# Side-chain changes in a minibinder against a phage portal protein

A tyrosine on a β-strand marked this site on a phage portal protein from Actinomycetes, offering both an aromatic surface and hydrogen bonding. A helical, 71-residue minibinder met it and the neighbouring strands mainly through helix 1. All structures and binding effects here, however believable, were computed rather than measured.

Target sequence: MADWSDVTRFVHSRYKAEDVSASLMKLLFNTAGLRSQIVFLEHATNDSGAQWVKVNSPIGTSAEVDVRRAAEIVADMLVGGIVVSGEYVYVTNAMPLQNLDANEIIEPLERVMSIADSIEAQLLGKDAV

Starting binder: MTKRERLMAVMGYQMEIDRKLRKGEKVSLDDLIAPVKKVVKDNAPESEAEALFKDLMEMFEKRFPEVVANN

Backbone model:
């Protein structure tokens, strides 16, 4: 069981992170091949007032990302999915904040990060190489 | 900052604003200005701050024209 400040304190203790606003953190991961991946953690409230943590990691822009291919890659994974919103394509997952344990943050956060980095490498890195 | 760097720097704020609008919550012009000011402060020296602010505000206003129209 936690509030948002418990989440931000835990995240700062384990990851390279910046508090971007009262409800938003930006994390940076170093991945294979001198690559990096951004993950956003957002404090959100649903229609009934329940608090949630959203995990979002960008893949690229809607103009450059083959969204169908990204969705096919995610199909075999436990991550929440692919979202297209405005100019952004990102991997997303969300979890209730109430009764959230540290391990329940780590697993979806690192999976979202790893999948977003992998999709970015497969779909955009091949074009660059 | 490149265009891609600007998009990524504001991504979380734009997603937050988009969610509020879809829920029917009120979003003011100040709700766009505040995150833009923060991104400018965090990413640009004083000599470049005005130019970056204008670029980011244009990006937000194009993305959320309904907020601009109501102010």
């Amino acid at each position: 069981m936690a509030d948002w400040s418990d989440v931000t304190r835990f995240v700062h203790s384990r990851y390279k992170a910046e508090d971007v606003s009262a409800s938003l953190m930006k994390l940076l991961f170093n991945t294979a091949g001198l690559r990096s991946q951004i993950v956003f953690l957002e404090h959100a409230t649903n229609d009934s007032g329940a608090q949630w943590v959203k995990v979002n990691s960008p893949i690229g822009t809607s103009a450059e990302v083959d969204v169908r291919r990204a969705a096919e890659i995610v199909a075999d994974m436990l991550v929440g999915g692919i979202v297209v919103s405005g100019e952004y394509v990102y991997v997303t997952n969300a979890m209730p904040l109430q009764n959230l344990d540290a391990n329940e943050i780590i697993e979806p956060l690192e999976r979202v990060m790893s999948i977003a980095d992998s999709i970015e490498a497969q779909l955009l890195g091949k074009d660059a190489v | 900052m490149t265009k891609r760097e600007r998009l990524m720097a504001v991504m979380g704020y734009q997603m937050e604003i988009d969610r509020k609008l879809r829920k029917g919550e009120k979003v003011s012009l100040d709700d766009l200005i505040a995150p833009v000011k923060k991104v400018v402060k965090d990413n640009a020296p004083e000599s470049e701050a005005e130019a970056l602010f204008k670029d980011l505000m244009e990006m937000f206003e194009k993305r959320f024209p309904e907020v601009v129209a109501n102010n």

Each step changed the incumbent, the best design so far, and was compared with it.

## Step 1: E16W

Binder Glu16, in helix 1, hydrogen-bonded to target Ser23 and sat near the like-charged Glu42. Tryptophan was predicted to be harmless but no better, and was not kept. It lay against target Ser21, Leu24 and Glu42, while binder Leu7 lost target Tyr88, so gains and losses may have cancelled.

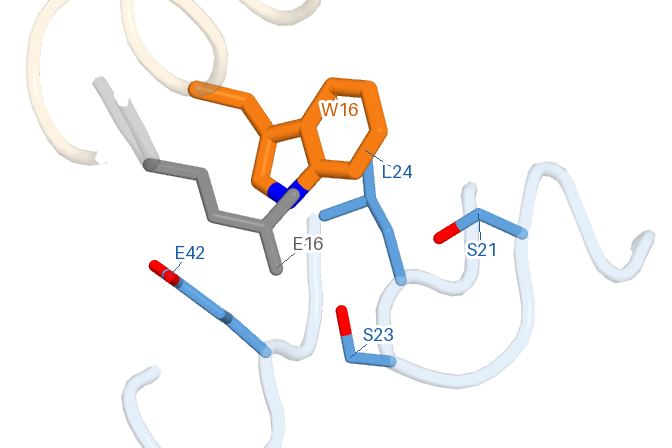
E16W beside target Ser21, Ser23, Leu24 and Glu42, with the old side chain gray, the new one orange and target residues blue. In every panel, a dashed line is a polar contact in that particular model; only those that persist from model to model count as bonds in the text.

## Step 2: Q14N

Binder Gln14 hydrogen-bonded to target Tyr88. Shortening it to asparagine was expected to hurt. The variant could not be placed reliably; perhaps an amide one carbon shorter no longer reached the tyrosine.

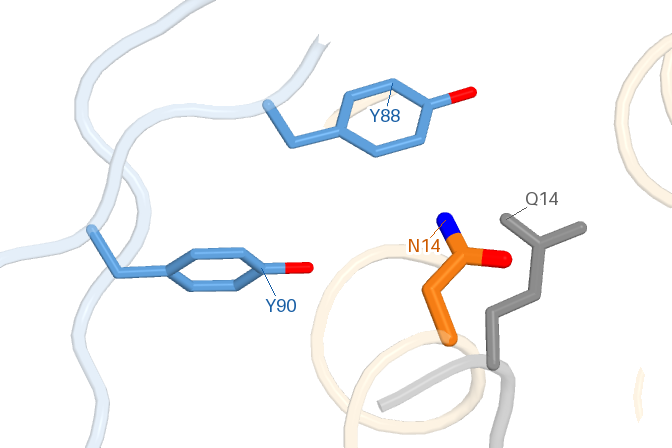
Q14N with target Tyr88 and Tyr90.

## Step 3: K38Y and R63H

Binder Lys38, in helix 2, rested on target Val20, and binder Arg63, in helix 3, grazed target Ser85 and Gly86. With tyrosine and histidine in their places, the design was inferior by the score. Its placement was uncertain, and neither change could be blamed alone.

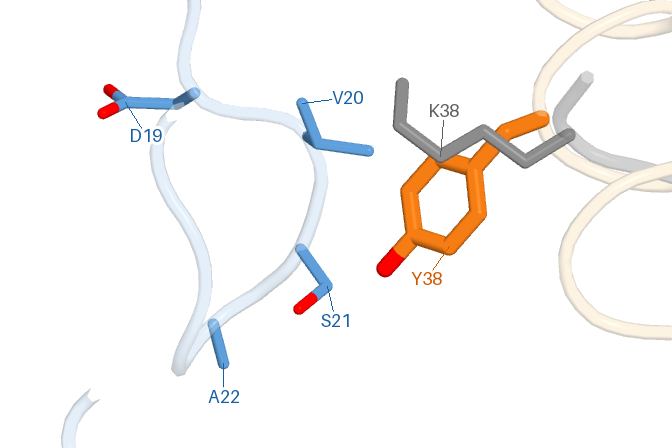
K38Y laid onto the incumbent's pose, with target Asp19, Val20, Ser21 and Ala22.

## Step 4: Y13K

Lysine replaced binder Tyr13, which lay against target Val20 and Leu24. The two designs were about level by the score, so the incumbent stayed. Lys13 only brushed Val20, but a new salt bridge from binder Lys3 to target Glu87 may have compensated.

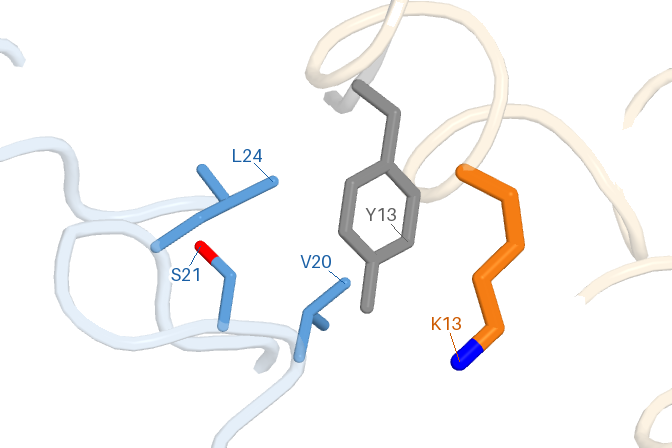
Y13K with target Val20, Ser21 and Leu24.

## Step 5: Y13I

The same binder tyrosine, over target Val20 and Leu24, became isoleucine. This was expected neither to help nor to hurt, and was not kept. The binder shifted, Ile13 made no lasting contact, and binder Arg22 took over from Arg19 in pairing with target Glu42. The ring at position 13 appeared dispensable.

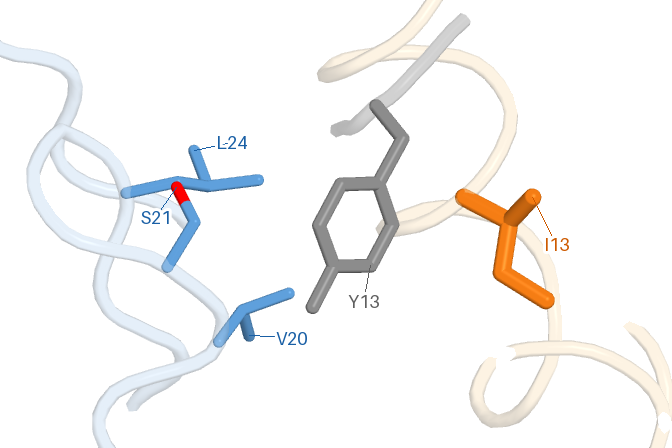
Y13I with target Val20, Ser21 and Leu24.

## Step 6: M15Q

Binder Met15 nestled against target Asn56 and Tyr90. Glutamine, similar in length but polar, was predicted to be harmful. No dependable arrangement emerged, possibly because an amide is costly to bury against an aromatic surface.

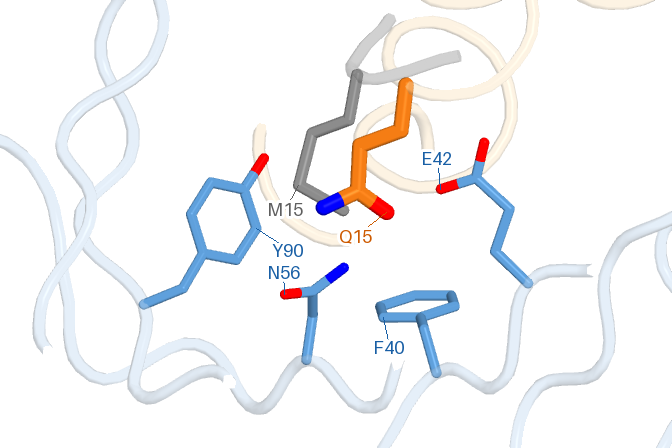
M15Q with target Phe40, Glu42, Asn56 and Tyr90.

## Step 7: E16R

Arginine reversed the charge of binder Glu16, which bonded to target Ser23 near Glu42. By the score the variant was inferior, and its position was unresolved. The contacts did not explain this, since a positive charge near Glu42 looked favorable.

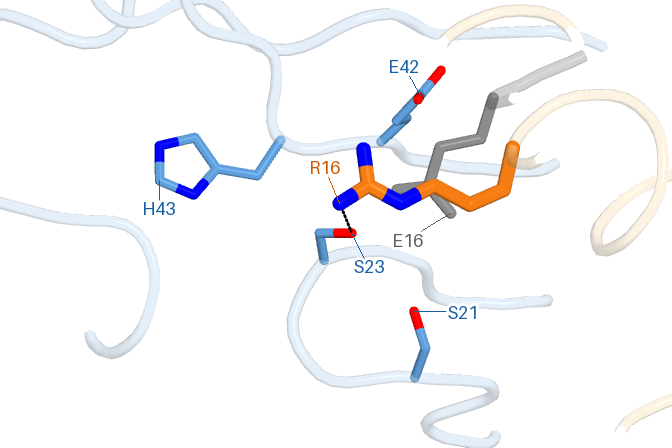
E16R with target Ser21, Ser23, Glu42 and His43.

## Step 8: M15S and E16P

Serine replaced binder Met15, which touched target Asn56 and Tyr90, and proline replaced binder Glu16, the partner of target Ser23. Together they were expected to hurt. The modelled complex was unreliable. Lost nonpolar bulk, a helix disrupted by proline, or both could have been responsible.

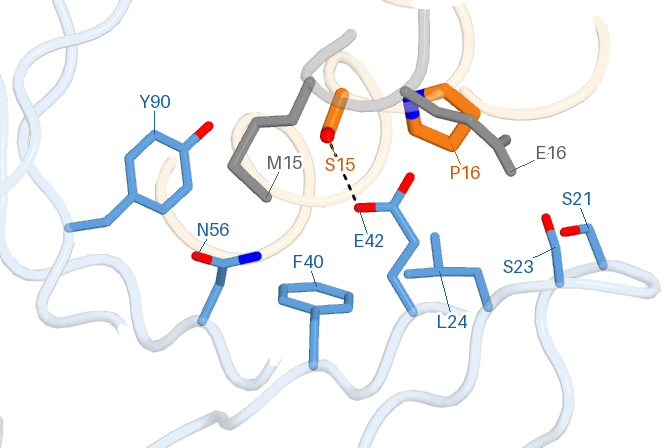
M15S and E16P with target Ser23, Phe40, Glu42, Asn56 and Tyr90.

## Step 9: L7P

Binder Leu7 leaned on target Tyr88 and made a backbone hydrogen bond to it. Proline here was predicted to be harmful, leaving no trustworthy fit. Short and lacking a backbone NH, it probably both reduced packing and distorted helix 1.

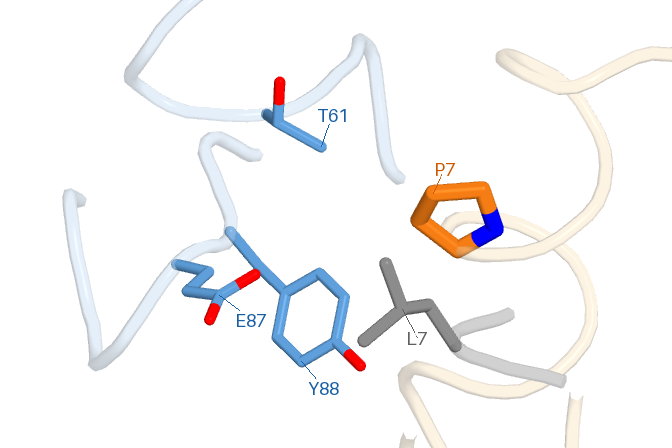
L7P with target Thr61, Glu87 and Tyr88.

## Step 10: M11G

Binder Met11 sat among target Phe40, Pro58, Tyr88 and Tyr90. Removing its side chain gave a design that was inferior by the score and could not be docked with confidence. Glycine likely left this hydrophobic patch unfilled and loosened the helix.

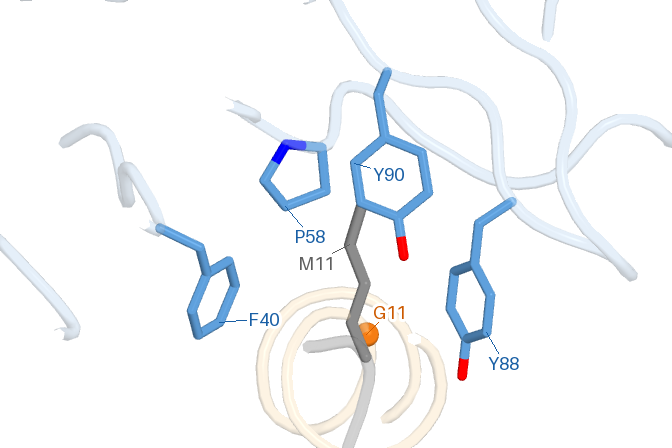
M11G with target Phe40, Pro58, Tyr88 and Tyr90.

## Step 11: G12S

Binder Gly12, in only faint contact with target Leu24 and Phe40, became serine. The change was expected to help greatly, and the variant became the incumbent.

Ser12 settled against target Val20 and Phe40 as the binder shifted. Binder Lys3 and Leu7 reached target Glu87, and binder Met15 reached target Leu24. Binder Met8, Met11 and Tyr13 lost target Pro58, Tyr90 and Val20, respectively. A small side chain plausibly filled the gap over glycine, and may also have steadied the helix.

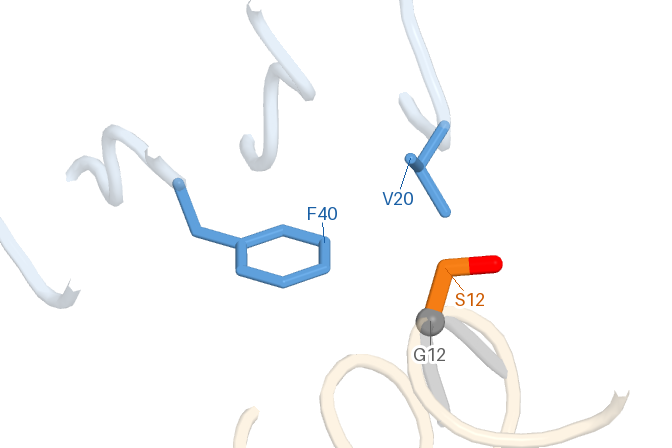
G12S with target Val20 and Phe40, the old binder laid onto the new pose.

## Step 12: K23N and A69K

Binder Lys23, in helix 1, became asparagine, and Ala69, in helix 4, became lysine. Neither had a stable target contact in the incumbent. The pair was superior by the score, and both were carried forward. Asn23 skimmed target Glu42 through Thr45, Lys69 made no consistent contact, and binder Gln14 lost its hydrogen bond to target Tyr88. These contacts neither explained the gain nor singled out one change.

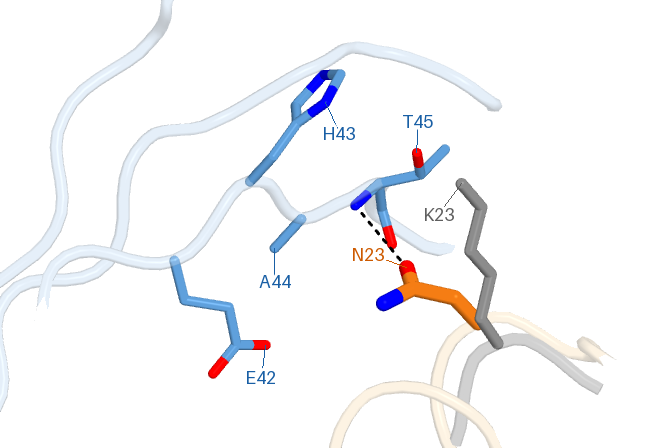
K23N with target Glu42, His43, Ala44 and Thr45.

## Step 13: L7F and R19D

Binder Leu7 now fitted against target Thr61, Glu87 and Tyr88, while binder Arg19 lay along target Ser23 and Glu42. Changing them to phenylalanine and aspartate was predicted to be very harmful, with no reliable placement. The ring may have been too bulky, or Glu42 may have repelled the aspartate.

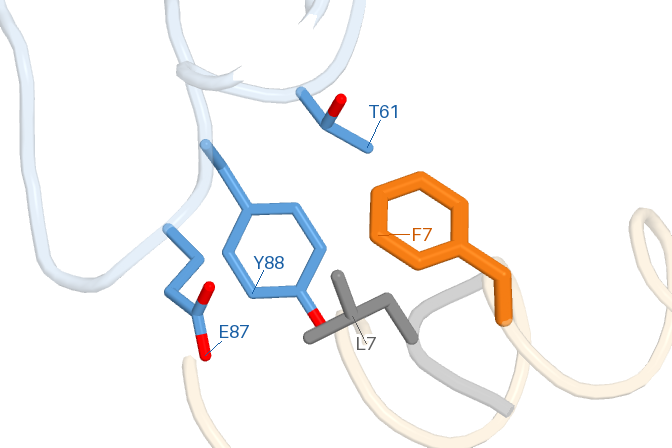
L7F laid onto the incumbent's pose, with target Thr61, Glu87 and Tyr88.

## Step 14: E16R

Binder Glu16, now touching and hydrogen-bonded to target Ser21, again became arginine. This was expected to hurt badly, and the binding geometry was uncertain. Because tryptophan had been tolerated earlier, the trouble may have been the added positive charge, one turn from binder Arg19.

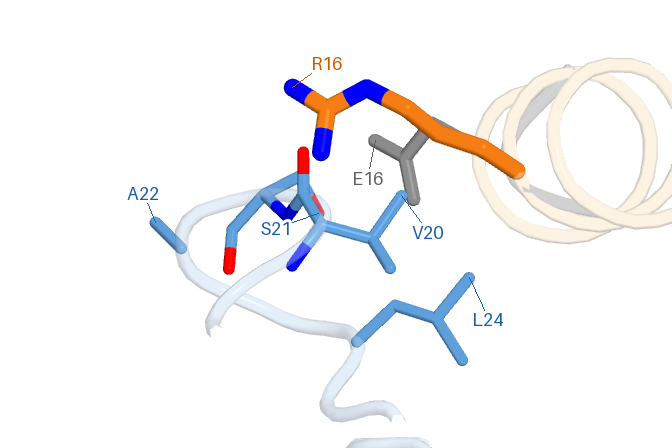
E16R laid onto the incumbent's pose, with target Val20, Ser21, Ala22 and Leu24.

## Step 15: M15S

Binder Met15, by now against target Leu24, Phe40 and Tyr90, became serine without an accompanying change. The result was far inferior by the score and had no convincing pose. Like glutamine, serine probably failed to supply the nonpolar surface this patch favored.

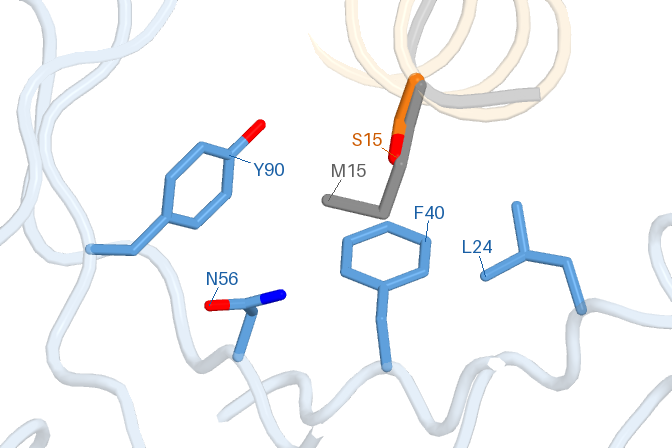
M15S laid onto the incumbent's pose, with target Leu24, Phe40, Asn56 and Tyr90.

## Step 16: V10S

Binder Val10 only brushed target Tyr88. Serine was predicted to be helpful and joined the incumbent. It touched Tyr88 just as lightly, but binder Gln14 regained its hydrogen bond to that tyrosine. Removing a branched side chain one turn away may have given the glutamine room.

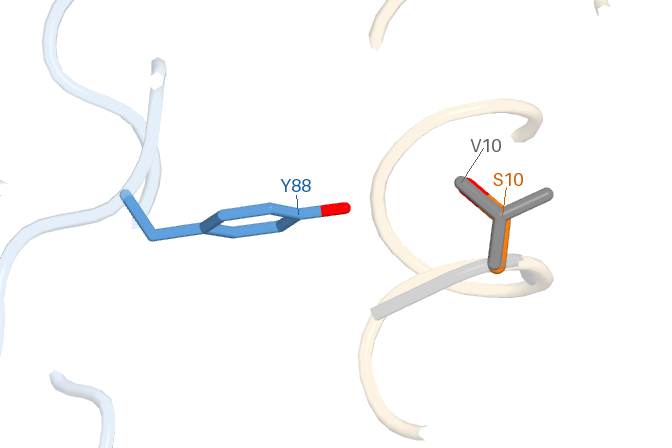
V10S with target Tyr88.

## Step 17: L7E and R22N

Glutamate replaced binder Leu7, which contacted target Thr61, Glu87 and Tyr88. Asparagine replaced binder Arg22, which formed a salt bridge with target Glu42 near the like-charged Lys54. The combination was expected to hurt severely, and no credible complex resulted. An acid beside Glu87, the lost salt bridge, or both might account for this.

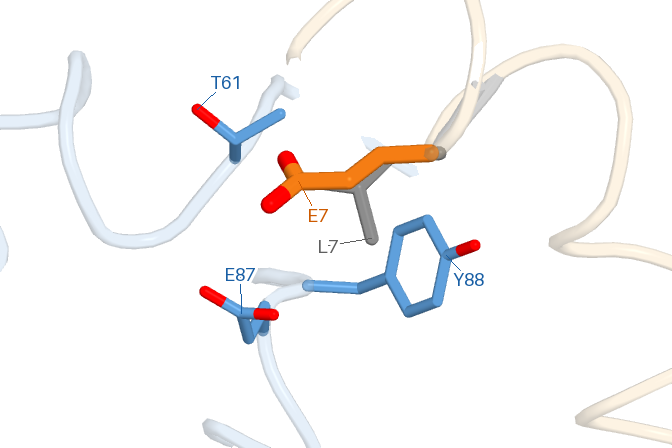
L7E laid onto the incumbent's pose, with target Thr61, Glu87 and Tyr88.

## The design with V10S, G12S, K23N and A69K

The best design carried these four changes. It was far superior to the start by the score, and its interface was predicted with confidence.

Final binder: MTKRERLMASMSYQMEIDRKLRNGEKVSLDDLIAPVKKVVKDNAPESEAEALFKDLMEMFEKRFPEVVKNN

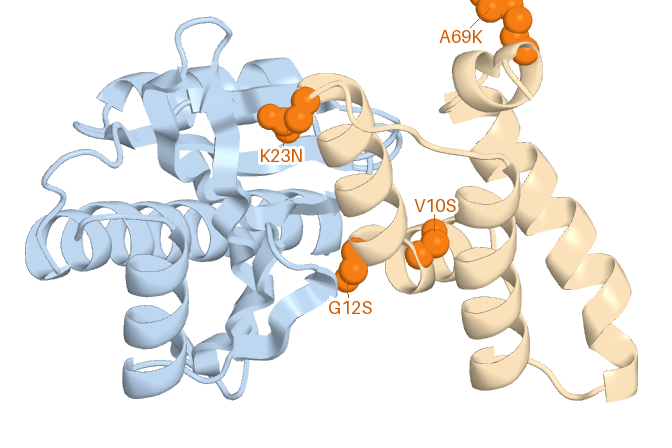
The whole final complex, with the target pale blue, the binder pale orange and side chains that differ from the start as orange spheres.

## What the predictions favored

The predictions favored a helix presenting a nonpolar stripe to the target's strands: binder Leu7 on target Thr61, Glu87 and Tyr88, binder Met11 on target Phe40, Pro58 and Tyr88, and binder Met15 on target Leu24, Phe40 and Tyr90. Beside it, serine was preferred over glycine at binder position 12 and over valine at 10, while position 14 suited an amide long enough to reach target Tyr88.

Polar residues ringed this core in the model. Binder Lys3, Arg4 and Arg22 paired with target Glu87, Glu64 and Glu42, and binder Arg63 bonded to target Ser85, though none was tested alone. Binder Glu16 bonded to target Ser21. In the starting design, that position tolerated tryptophan, and position 13 accepted lysine or isoleucine.

The predictions argued against proline at binder position 7, glycine at 11, a shorter amide at 14, polar residues at 15 and arginine at 16. Phenylalanine or glutamate at 7, proline at 16, and replacement of Arg19, Arg22, Lys38 or Arg63 also looked unfavorable, but were tried only in paired changes.